The starting design was a 126-residue nanobody directed at the tellurite resistance protein TerB from Stackebrandtia albiflava, and it sat against a largely helical face of the target using all three CDR loops. Every structure and every statement about binding below comes from computational prediction rather than measurement.

Target sequence: MIDLPLTRALVELVLFIDQSDEEVVDPDAAANCMHSLAGGFDRLDGQQRVEIAELLRVVASEQRDASSRRRVNDLVHELGLSA

Starting nanobody: EVQLVESGGGLVQAGDSLRLSCTASGRTGRIKATAWFRQAPGKEREFVSVIRRSGGSTDYADSVRGRFSISADSAKNTVYLQMNSLKPEDTAVYYCAVRNPVRLLDTWPEDDFDHWGQGTQVTVSS

The two are predicted to dock like this:
């Protein structure tokens, strides 16, 4: 069900929020959005968490920018996914 | 790019106060948190305090809680660290650092900060 294209799309949205100036995405809105995202992951079981963590690491390796690679790898930890 | 300049360090006596400033320039609109770290001679760099742009929430290392206060003046792109009741063990180079991604956790590892200042020396004599 969860696959690489969907994971890429998720990462693109997260990076957009991170890289947007406050005029485009208000800091409170950015924080609320990320907290809502994390809440969505709370409903996953342990196997699903392992699968998504693996997909996130693959997507991190696809990033050309070192900063984006670091951020995507960090999401595994920040979203409470098993590492 | 973001550039950070710390100021306000110096030599003071135990019990004195100092206020450090961290002024950001460049692409500052992406910054979601600003923190202070410090490194004493022979020790690893340690977290001191942080202020989030979202809601202005703050946190402190236990060793400085109640003595240090972090605040922001967003109009000046400046974050302050008010250091009261200084002790010789507060002697360190103080660094400011900024982070662009939202931090969901309450821990602030130095590796997660995107840009760093050059540091300002604080020396507290007994």
């Amino acid at each position: 069900m969860i696959d690489l294209p969907l994971t890429r799309a998720l990462v693109e949205l997260v990076l957009f929020i991170d890289q947007s100036d406050e005029e485009v995405v208000d800091p409170d809105a950015a924080a609320n959005c990320m907290h809502s995202l994390a809440g969505g992951f709370d409903r996953l079981d342990g196997q699903q968490r392992v699968e998504i963590a693996e997909l996130l690491r693959v997507v991190a390796s696809e990033q050309r920018d070192a900063s984006s690679r670091r951020r995507v790898n960090d999401l595994v930890h920040e979203l409470g996914l098993s590492a | 790019e973001v550039q950070l300049v710390e100021s306000g360090g110096g030599l003071v006596q135990a019990g004195d106060s100092l206020r450090l400033s961290c002024t950001a320039s460049g692409r500052t609109g992406r910054i979601k948190a600003t923190a202070w770290f410090r490194q004493a001679p022979g020790k690893e760099r340690e977290f001191v305090s942080v202020i989030r742009r979202s809601g202005g929430s703050t946190d402190y290392a236990d060793s400085v809680r109640g003595r240090f206060s972090i605040s922001a003046d967003s109009a000046k792109n400046t974050v302050y660290l008010q250091m009261n009741s200084l002790k010789p063990e507060d002697t360190a180079v103080y660094y400011c650092a900024v982070r662009n991604p939202v931090r969901l956790l309450d821990t602030w590892p130095e590796d997660d900060f995107d840009h760093w200042g050059q540091g300002t020396q604080v020396t507290v004599s007994s």

Residues are numbered sequentially along each chain, not by an antibody scheme. CDR1 (G29, R30, K32) lay along the target stretch from D18 to E22, while CDR2 (R53, S54, G55) met target E22, P27 and D28. In CDR3, P101 rested against target D18 and R71, and V102, L104 and L105 covered helical surface that included target A30, A31, M34, H35, H77 and E78. Binder R99, R103, D112 and D114 faced charged target side chains. Each step made replacements in the baseline, the best design up to that point, and was compared with it.

## Step 1: positions 99, 101 and 103

R99E+P101S+R103G was predicted to bind much more weakly, and the baseline stood. Both binder arginines had formed salt bridges with target E78, and R99 another with target D74. Removing them while placing a glutamate near those acids plausibly introduced repulsion, although the variant could not be placed reliably enough to show this.

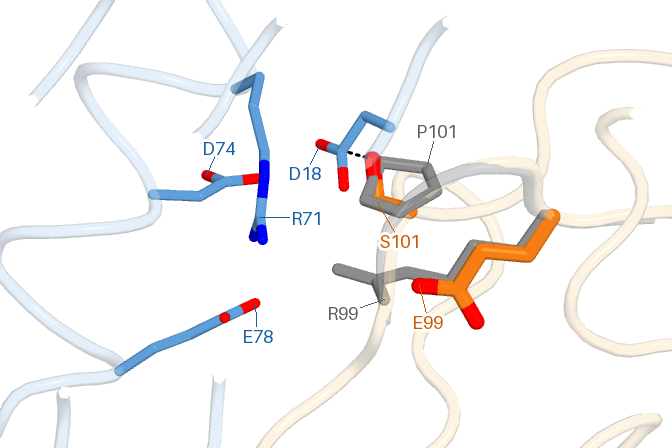
P101S and R99E near target D18, R71, D74 and E78, with old side chains in gray, new ones in orange and target residues in blue, as in all close-ups. Throughout, dashed lines are the polar contacts of just the one model drawn; the text goes by what most predictions agree on, which may be fewer bonds.

## Step 2: positions 101 and 103

The calculation strongly disfavored P101W+R103Y. A compact proline against target D18 and R71 became a bulky indole, and tyrosine could not reproduce the salt bridge to target E78. No dependable binding geometry emerged, and either change could have been responsible.

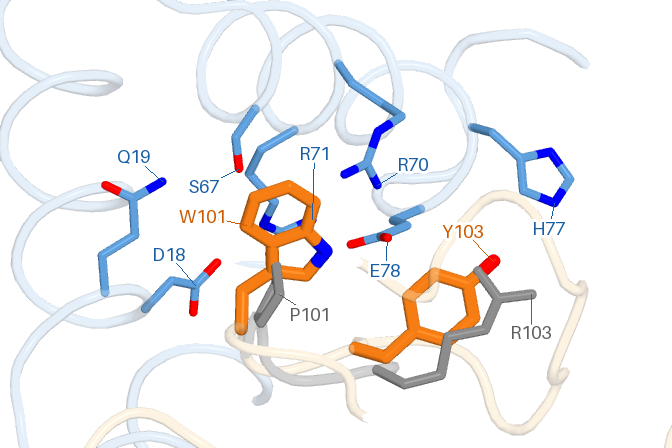
P101W and R103Y with target D18, R70, R71 and E78.

## Step 3: positions 55, 102 and 105

G55W+V102H+L105W gave a large predicted loss. The backbone of G55 had hydrogen-bonded to target D28, V102 had fitted against target A30, A31 and M34, and L105 against target H77 and E78. All three side chains grew, so crowding is a reasonable inference, but the variant's position remained uncertain.

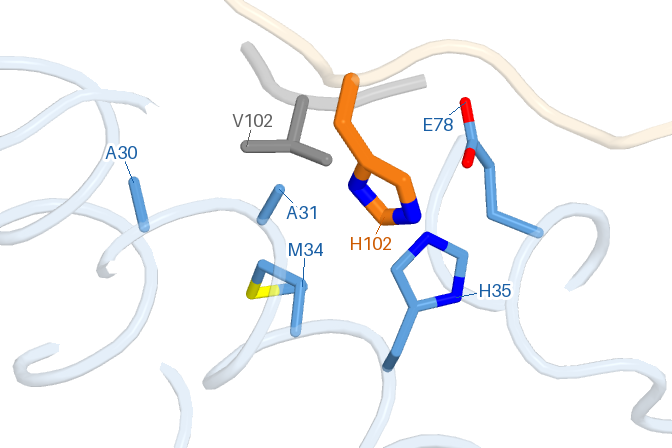
V102H laid onto the earlier design's pose, beside target A30, A31 and M34.

## Step 4: positions 29, 105 and 114

G29I+L105Y+D114F was also strongly disfavored, and no credible complex was obtained. G29 had made a main-chain hydrogen bond with target E22, which may depend on glycine's conformational freedom. The other replacements enlarged the side chain beside target H77 and removed a salt bridge to target R70.

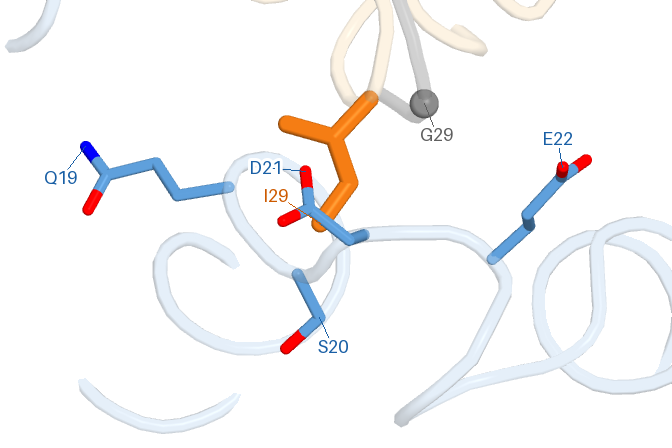
G29I laid onto the earlier design's pose, beside target S20, D21 and E22.

## Step 5: positions 29 and 99

With G29Q+R99N, the nanobody was predicted to bind far more weakly. Position 29 again acquired a side chain where the two backbones met, and asparagine gave up the salt bridges of R99 to target D74 and E78. Without a trustworthy model, the two effects could not be separated.

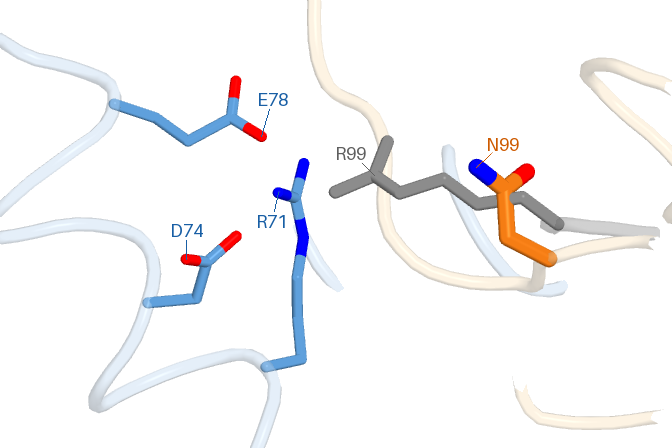
R99N laid onto the earlier design's pose, near target R71, D74 and E78.

## Step 6: positions 101 and 104

P101D+L104K produced a large predicted loss and no well-defined complex. Aspartate brought a negative charge next to target D18, and lysine put a positive one where leucine had lain against target M34, H35 and E78. Partly burying either charge could be costly.

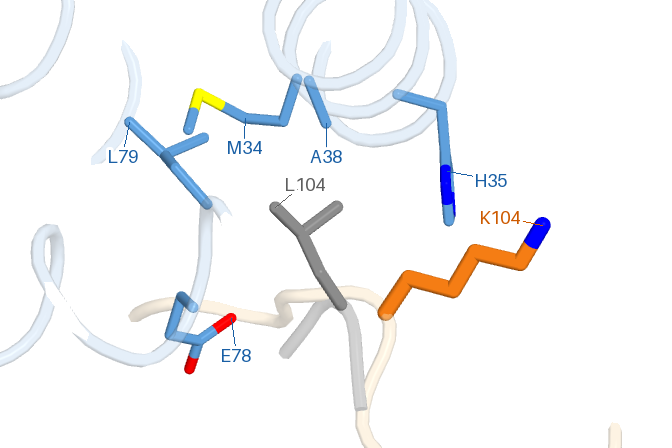
L104K laid onto the earlier design's pose, among target M34, H35, E78 and L79.

## Step 7: positions 54 and 101

S54A+P101N was predicted to bind more tightly and became the baseline. In CDR2, alanine exchanged the serine's hydrogen bond to target D28 for simple contact. N101 stayed against target D18 and R71 and added a hydrogen bond to D18. A neutral amide can donate to a carboxylate without repelling it, which may explain the gain, though neither replacement was tested alone.

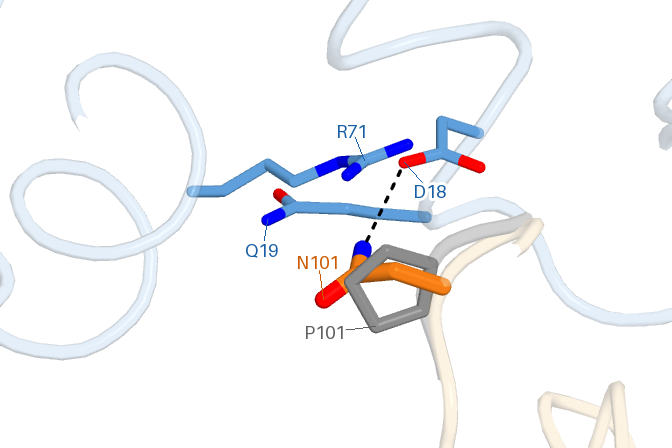
P101N with target D18, Q19 and R71.

## Step 8: positions 101 and 102

N101W+V102F was heavily disfavored by the calculation. In the baseline, N101 hydrogen-bonded to target D18, and the backbone of V102 to target D18 and R71. Two adjacent aromatic rings may have prevented that close approach, but the variant's placement was too uncertain to tell.

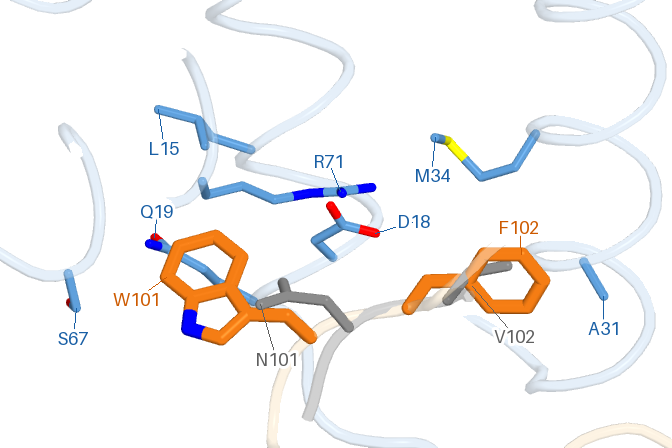
V102F and N101W near target D18, A31, M34 and R71.

## Step 9: positions 29 and 30

A large predicted loss followed G29D+R30M, with no reliable binding mode. Aspartate added negative charge beside target D21 and E22, and methionine lacked the donors with which R30 had hydrogen-bonded to the backbone of target Q19. Hydrophobic, polar and acidic replacements of G29 had now all accompanied losses, consistent with a preference for glycine.

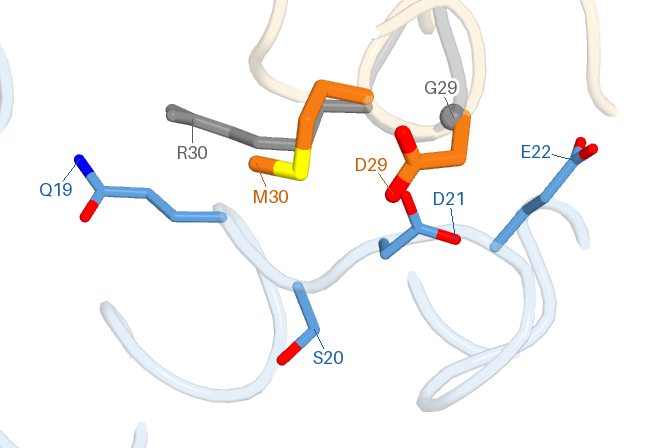
R30M and G29D laid onto the earlier design's pose, beside target Q19, D21 and E22.

## Step 10: positions 100 and 103

N100I+R103Y was predicted to bind much more weakly. I100 lost the asparagine's marginal contact with target D18. Y103, unable to form the salt bridge to target E78, instead lay against target A30 and A31 and hydrogen-bonded to the backbone of target P27 and A31. The nanobody shifted, breaking the CDR1 hydrogen bonds to target Q19 and E22, and the new contacts apparently did not compensate.

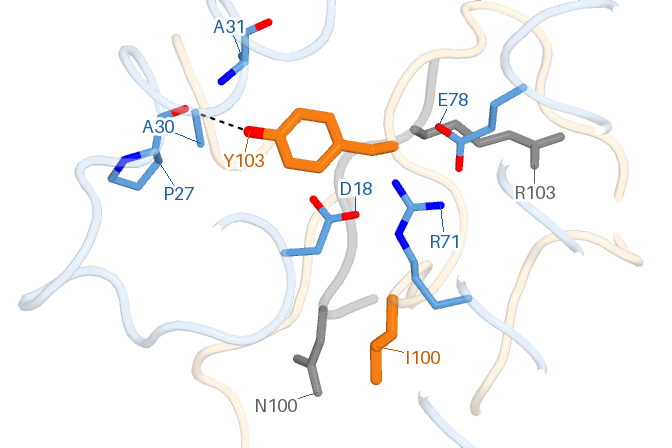
R103Y and N100I with target D18, P27, A30, A31 and E78.

## Step 11: positions 53 and 105

The calculation went strongly against R53H+L105Y and left its orientation unresolved. R53 had formed a salt bridge with target E22 and leaned on target P27, a role poorly suited to the shorter, mostly neutral histidine. Tyrosine may also have fitted less well than leucine against target H77 and E78.

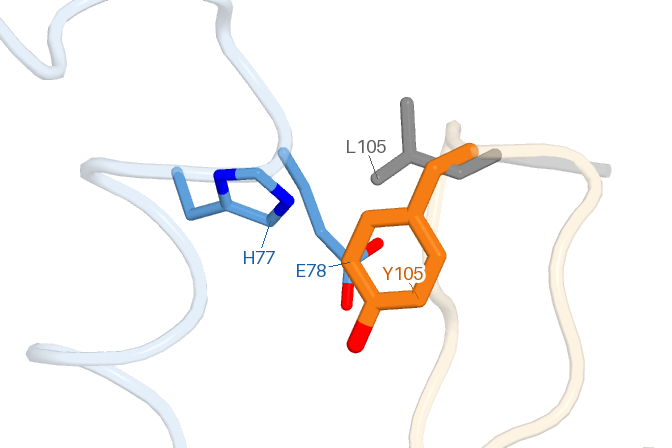
L105Y laid onto the earlier design's pose, beside target H77 and E78.

## Step 12: positions 55 and 104

For G55E+L104V, the predicted loss was again large. Glutamate introduced an acid where the glycine backbone had bonded to target D28, itself acidic. Valine kept position 104 hydrophobic but shortened its reach toward target M34 and H35. Both explanations are tentative, since no convincing complex was found.

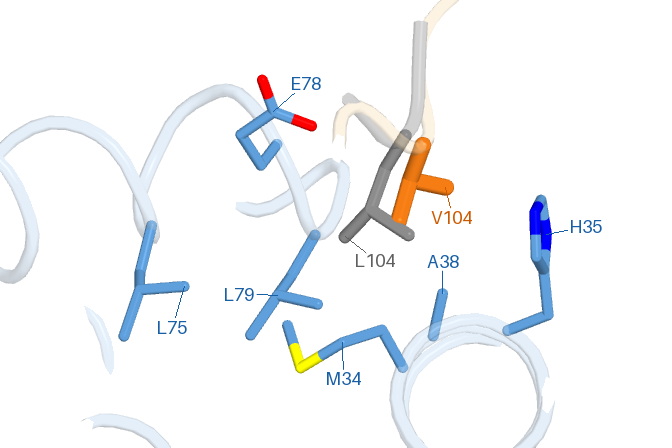
L104V among target M34, H35, E78 and L79.

## Step 13: positions 99 and 112

R99A+D112F gave a predicted gain and was carried forward. R99 had paired with target E78 but lay close to the like-charged target R71, while D112 sat near the target acids D74 and E78. A99 made no persistent contact, and F112 only grazed target R70, R71 and E78. Binder K32 also gained a hydrogen bond to the backbone of target S20.

Relief of repulsion plausibly outweighed the lost salt bridge. Since R99 proved dispensable here, the losses in steps 1 and 5 may have come from their other replacements or from the particular residues put at 99.

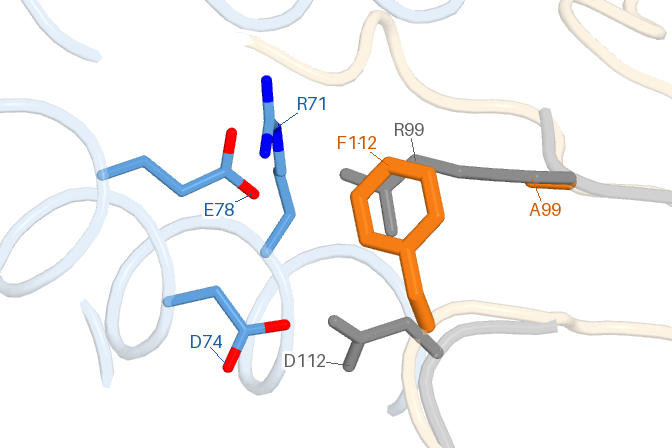
D112F and R99A near target R71, D74 and E78.

## Step 14: positions 32, 101 and 103

K32H+N101S+R103K was predicted to bind more weakly, though by less than the earlier losses, and was not retained. S101 still hydrogen-bonded to target D18, and K103 kept the salt bridge to target E78. H32, however, lost the bond to target S20 while touching target P27, S101 lay less closely against D18, and binder V102 left target A30. The chemistry largely survived, but the fit seems to have loosened.

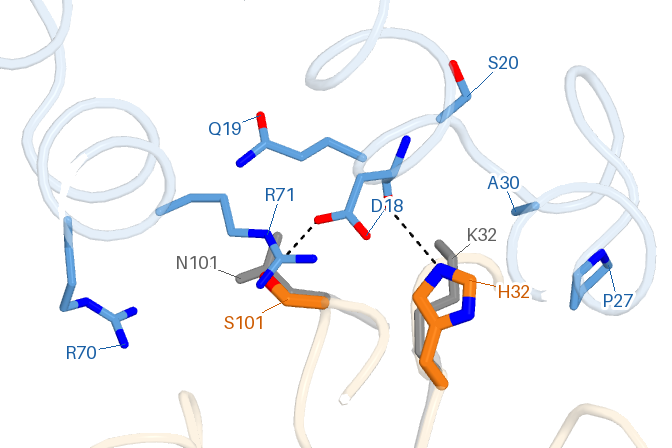
N101S and K32H with target D18, S20, P27 and R71.

## Step 15: positions 101, 103 and 112

N101W+R103Y+F112S was strongly disfavored. Tryptophan lay against target D18 and R71 without the asparagine's hydrogen bond, tyrosine merely brushed target E78, and S112 made no lasting contact. A new salt bridge between binder R27 and target D21 apparently could not make up for the lost polar interactions.

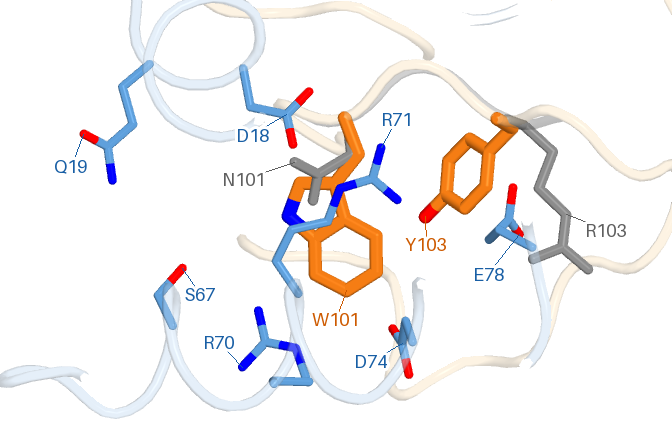
N101W and R103Y with target D18, R71, D74 and E78.

## Step 16: positions 110, 111 and 114

E110D+D111K+D114E was predicted to bind more tightly and became the new baseline. Position 110 stayed clear of the target, and K111, like the aspartate before it, only skimmed target R70. E114 gave up the salt bridge to R70 for a faint contact with target S67. These contacts do not explain the gain; an effect on loop shape or overall charge is possible.

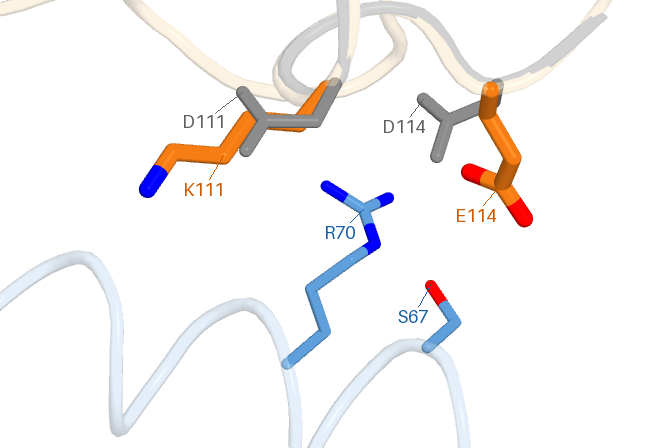
D114E and D111K near target S67 and R70.

## Step 17: positions 100, 104 and 114

N100S+L104F+E114Q brought a large predicted loss, and the variant could not be positioned with confidence. N100 and E114 had made only glancing contacts, whereas L104 had nestled against target M34, H35 and E78. Suspicion therefore falls on phenylalanine, and the earlier losses with lysine and valine also fit a site shaped for leucine.

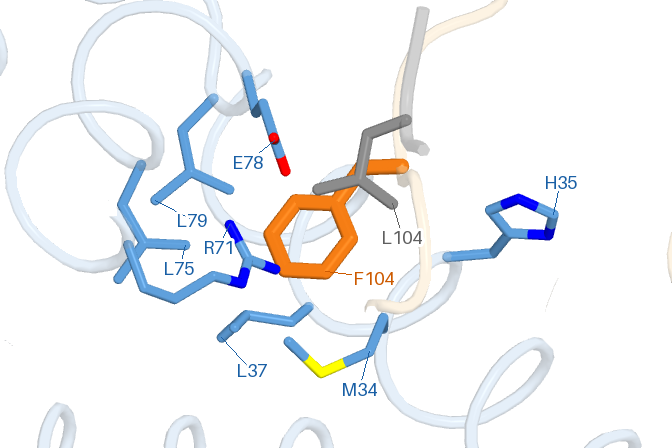
L104F among target M34, H35, E78 and L79.

## Step 18: positions 102 and 105

The variant V102L+L105S was predicted to bind far more weakly. L102 reproduced the valine's contacts, while S105 traded close contact with target H77 and E78 for hydrogen bonds to E78. Binder R103 gained a salt bridge to target D74, and binder A54 lost touch with target D28. The loss of nonpolar surface at 105 may have mattered, although the larger residue at 102 could also have disturbed the fit.

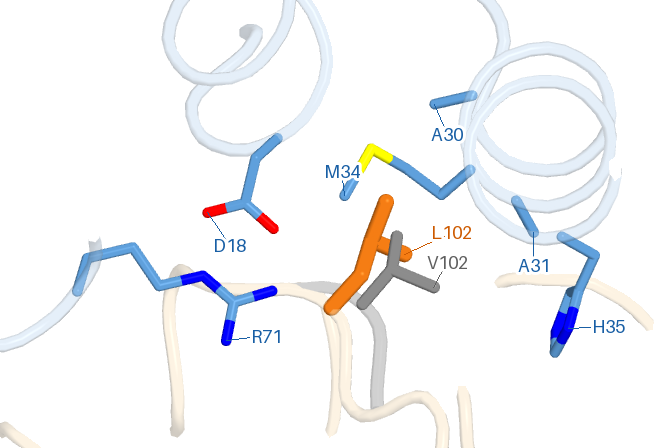
V102L with target D18, A30, A31, M34 and R71.

## Step 19: positions 101 and 112

N101W+F112S was strongly disfavored by the calculation. W101 spread across target D18, R70 and R71 but made no hydrogen bond to D18, and S112 lost the light contacts of phenylalanine. Binder R103 added a salt bridge to target D74, while binder L105 came away from target H77. Because R103 was retained, its replacement was not needed for a loss like that of step 15. Tryptophan at 101 accompanied a large loss every time, though always with other changes.

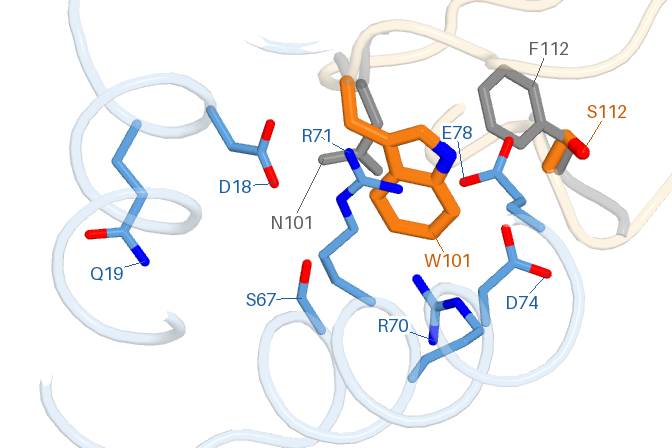
N101W and F112S with target D18, R70, R71 and E78.

## The resulting design

The best design was that of step 16, carrying S54A+R99A+P101N+E110D+D111K+D112F+D114E. It was predicted to bind far more tightly than the starting nanobody, and its interface was modelled with confidence.

Final nanobody: EVQLVESGGGLVQAGDSLRLSCTASGRTGRIKATAWFRQAPGKEREFVSVIRRAGGSTDYADSVRGRFSISADSAKNTVYLQMNSLKPEDTAVYYCAVANNVRLLDTWPDKFFEHWGQGTQVTVSS

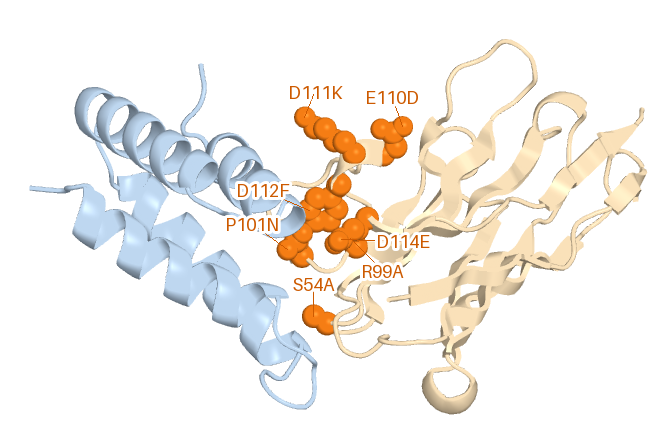
The whole final complex, with the target in pale blue, the binder in pale orange and side chains that differ from the start as orange spheres.

Because replacements were always combined, the preferences at single positions remain inferences. The predictions favor an interface built on binder residues 101 to 105: a small, neutral hydrogen-bond donor at 101 for target D18, valine at 102 against target A30, A31 and M34, a positive side chain at 103 for target E78, and leucines at 104 and 105 against target M34, H35, H77 and E78. Around this core, they favor keeping glycine at 29 and 55, where the backbone bonds to the target, and long basic residues at 30, 32 and 53 along the target stretch from D18 to E22. Alanine at 54 was compatible with a predicted gain.

The calculations disfavored designs with aromatic residues at 101 to 105, or with new acids facing target D18, E22 or D28. Beside the mixed charges of target R71, D74 and E78, they favored the uncharged pair A99 and F112, even at the cost of a salt bridge.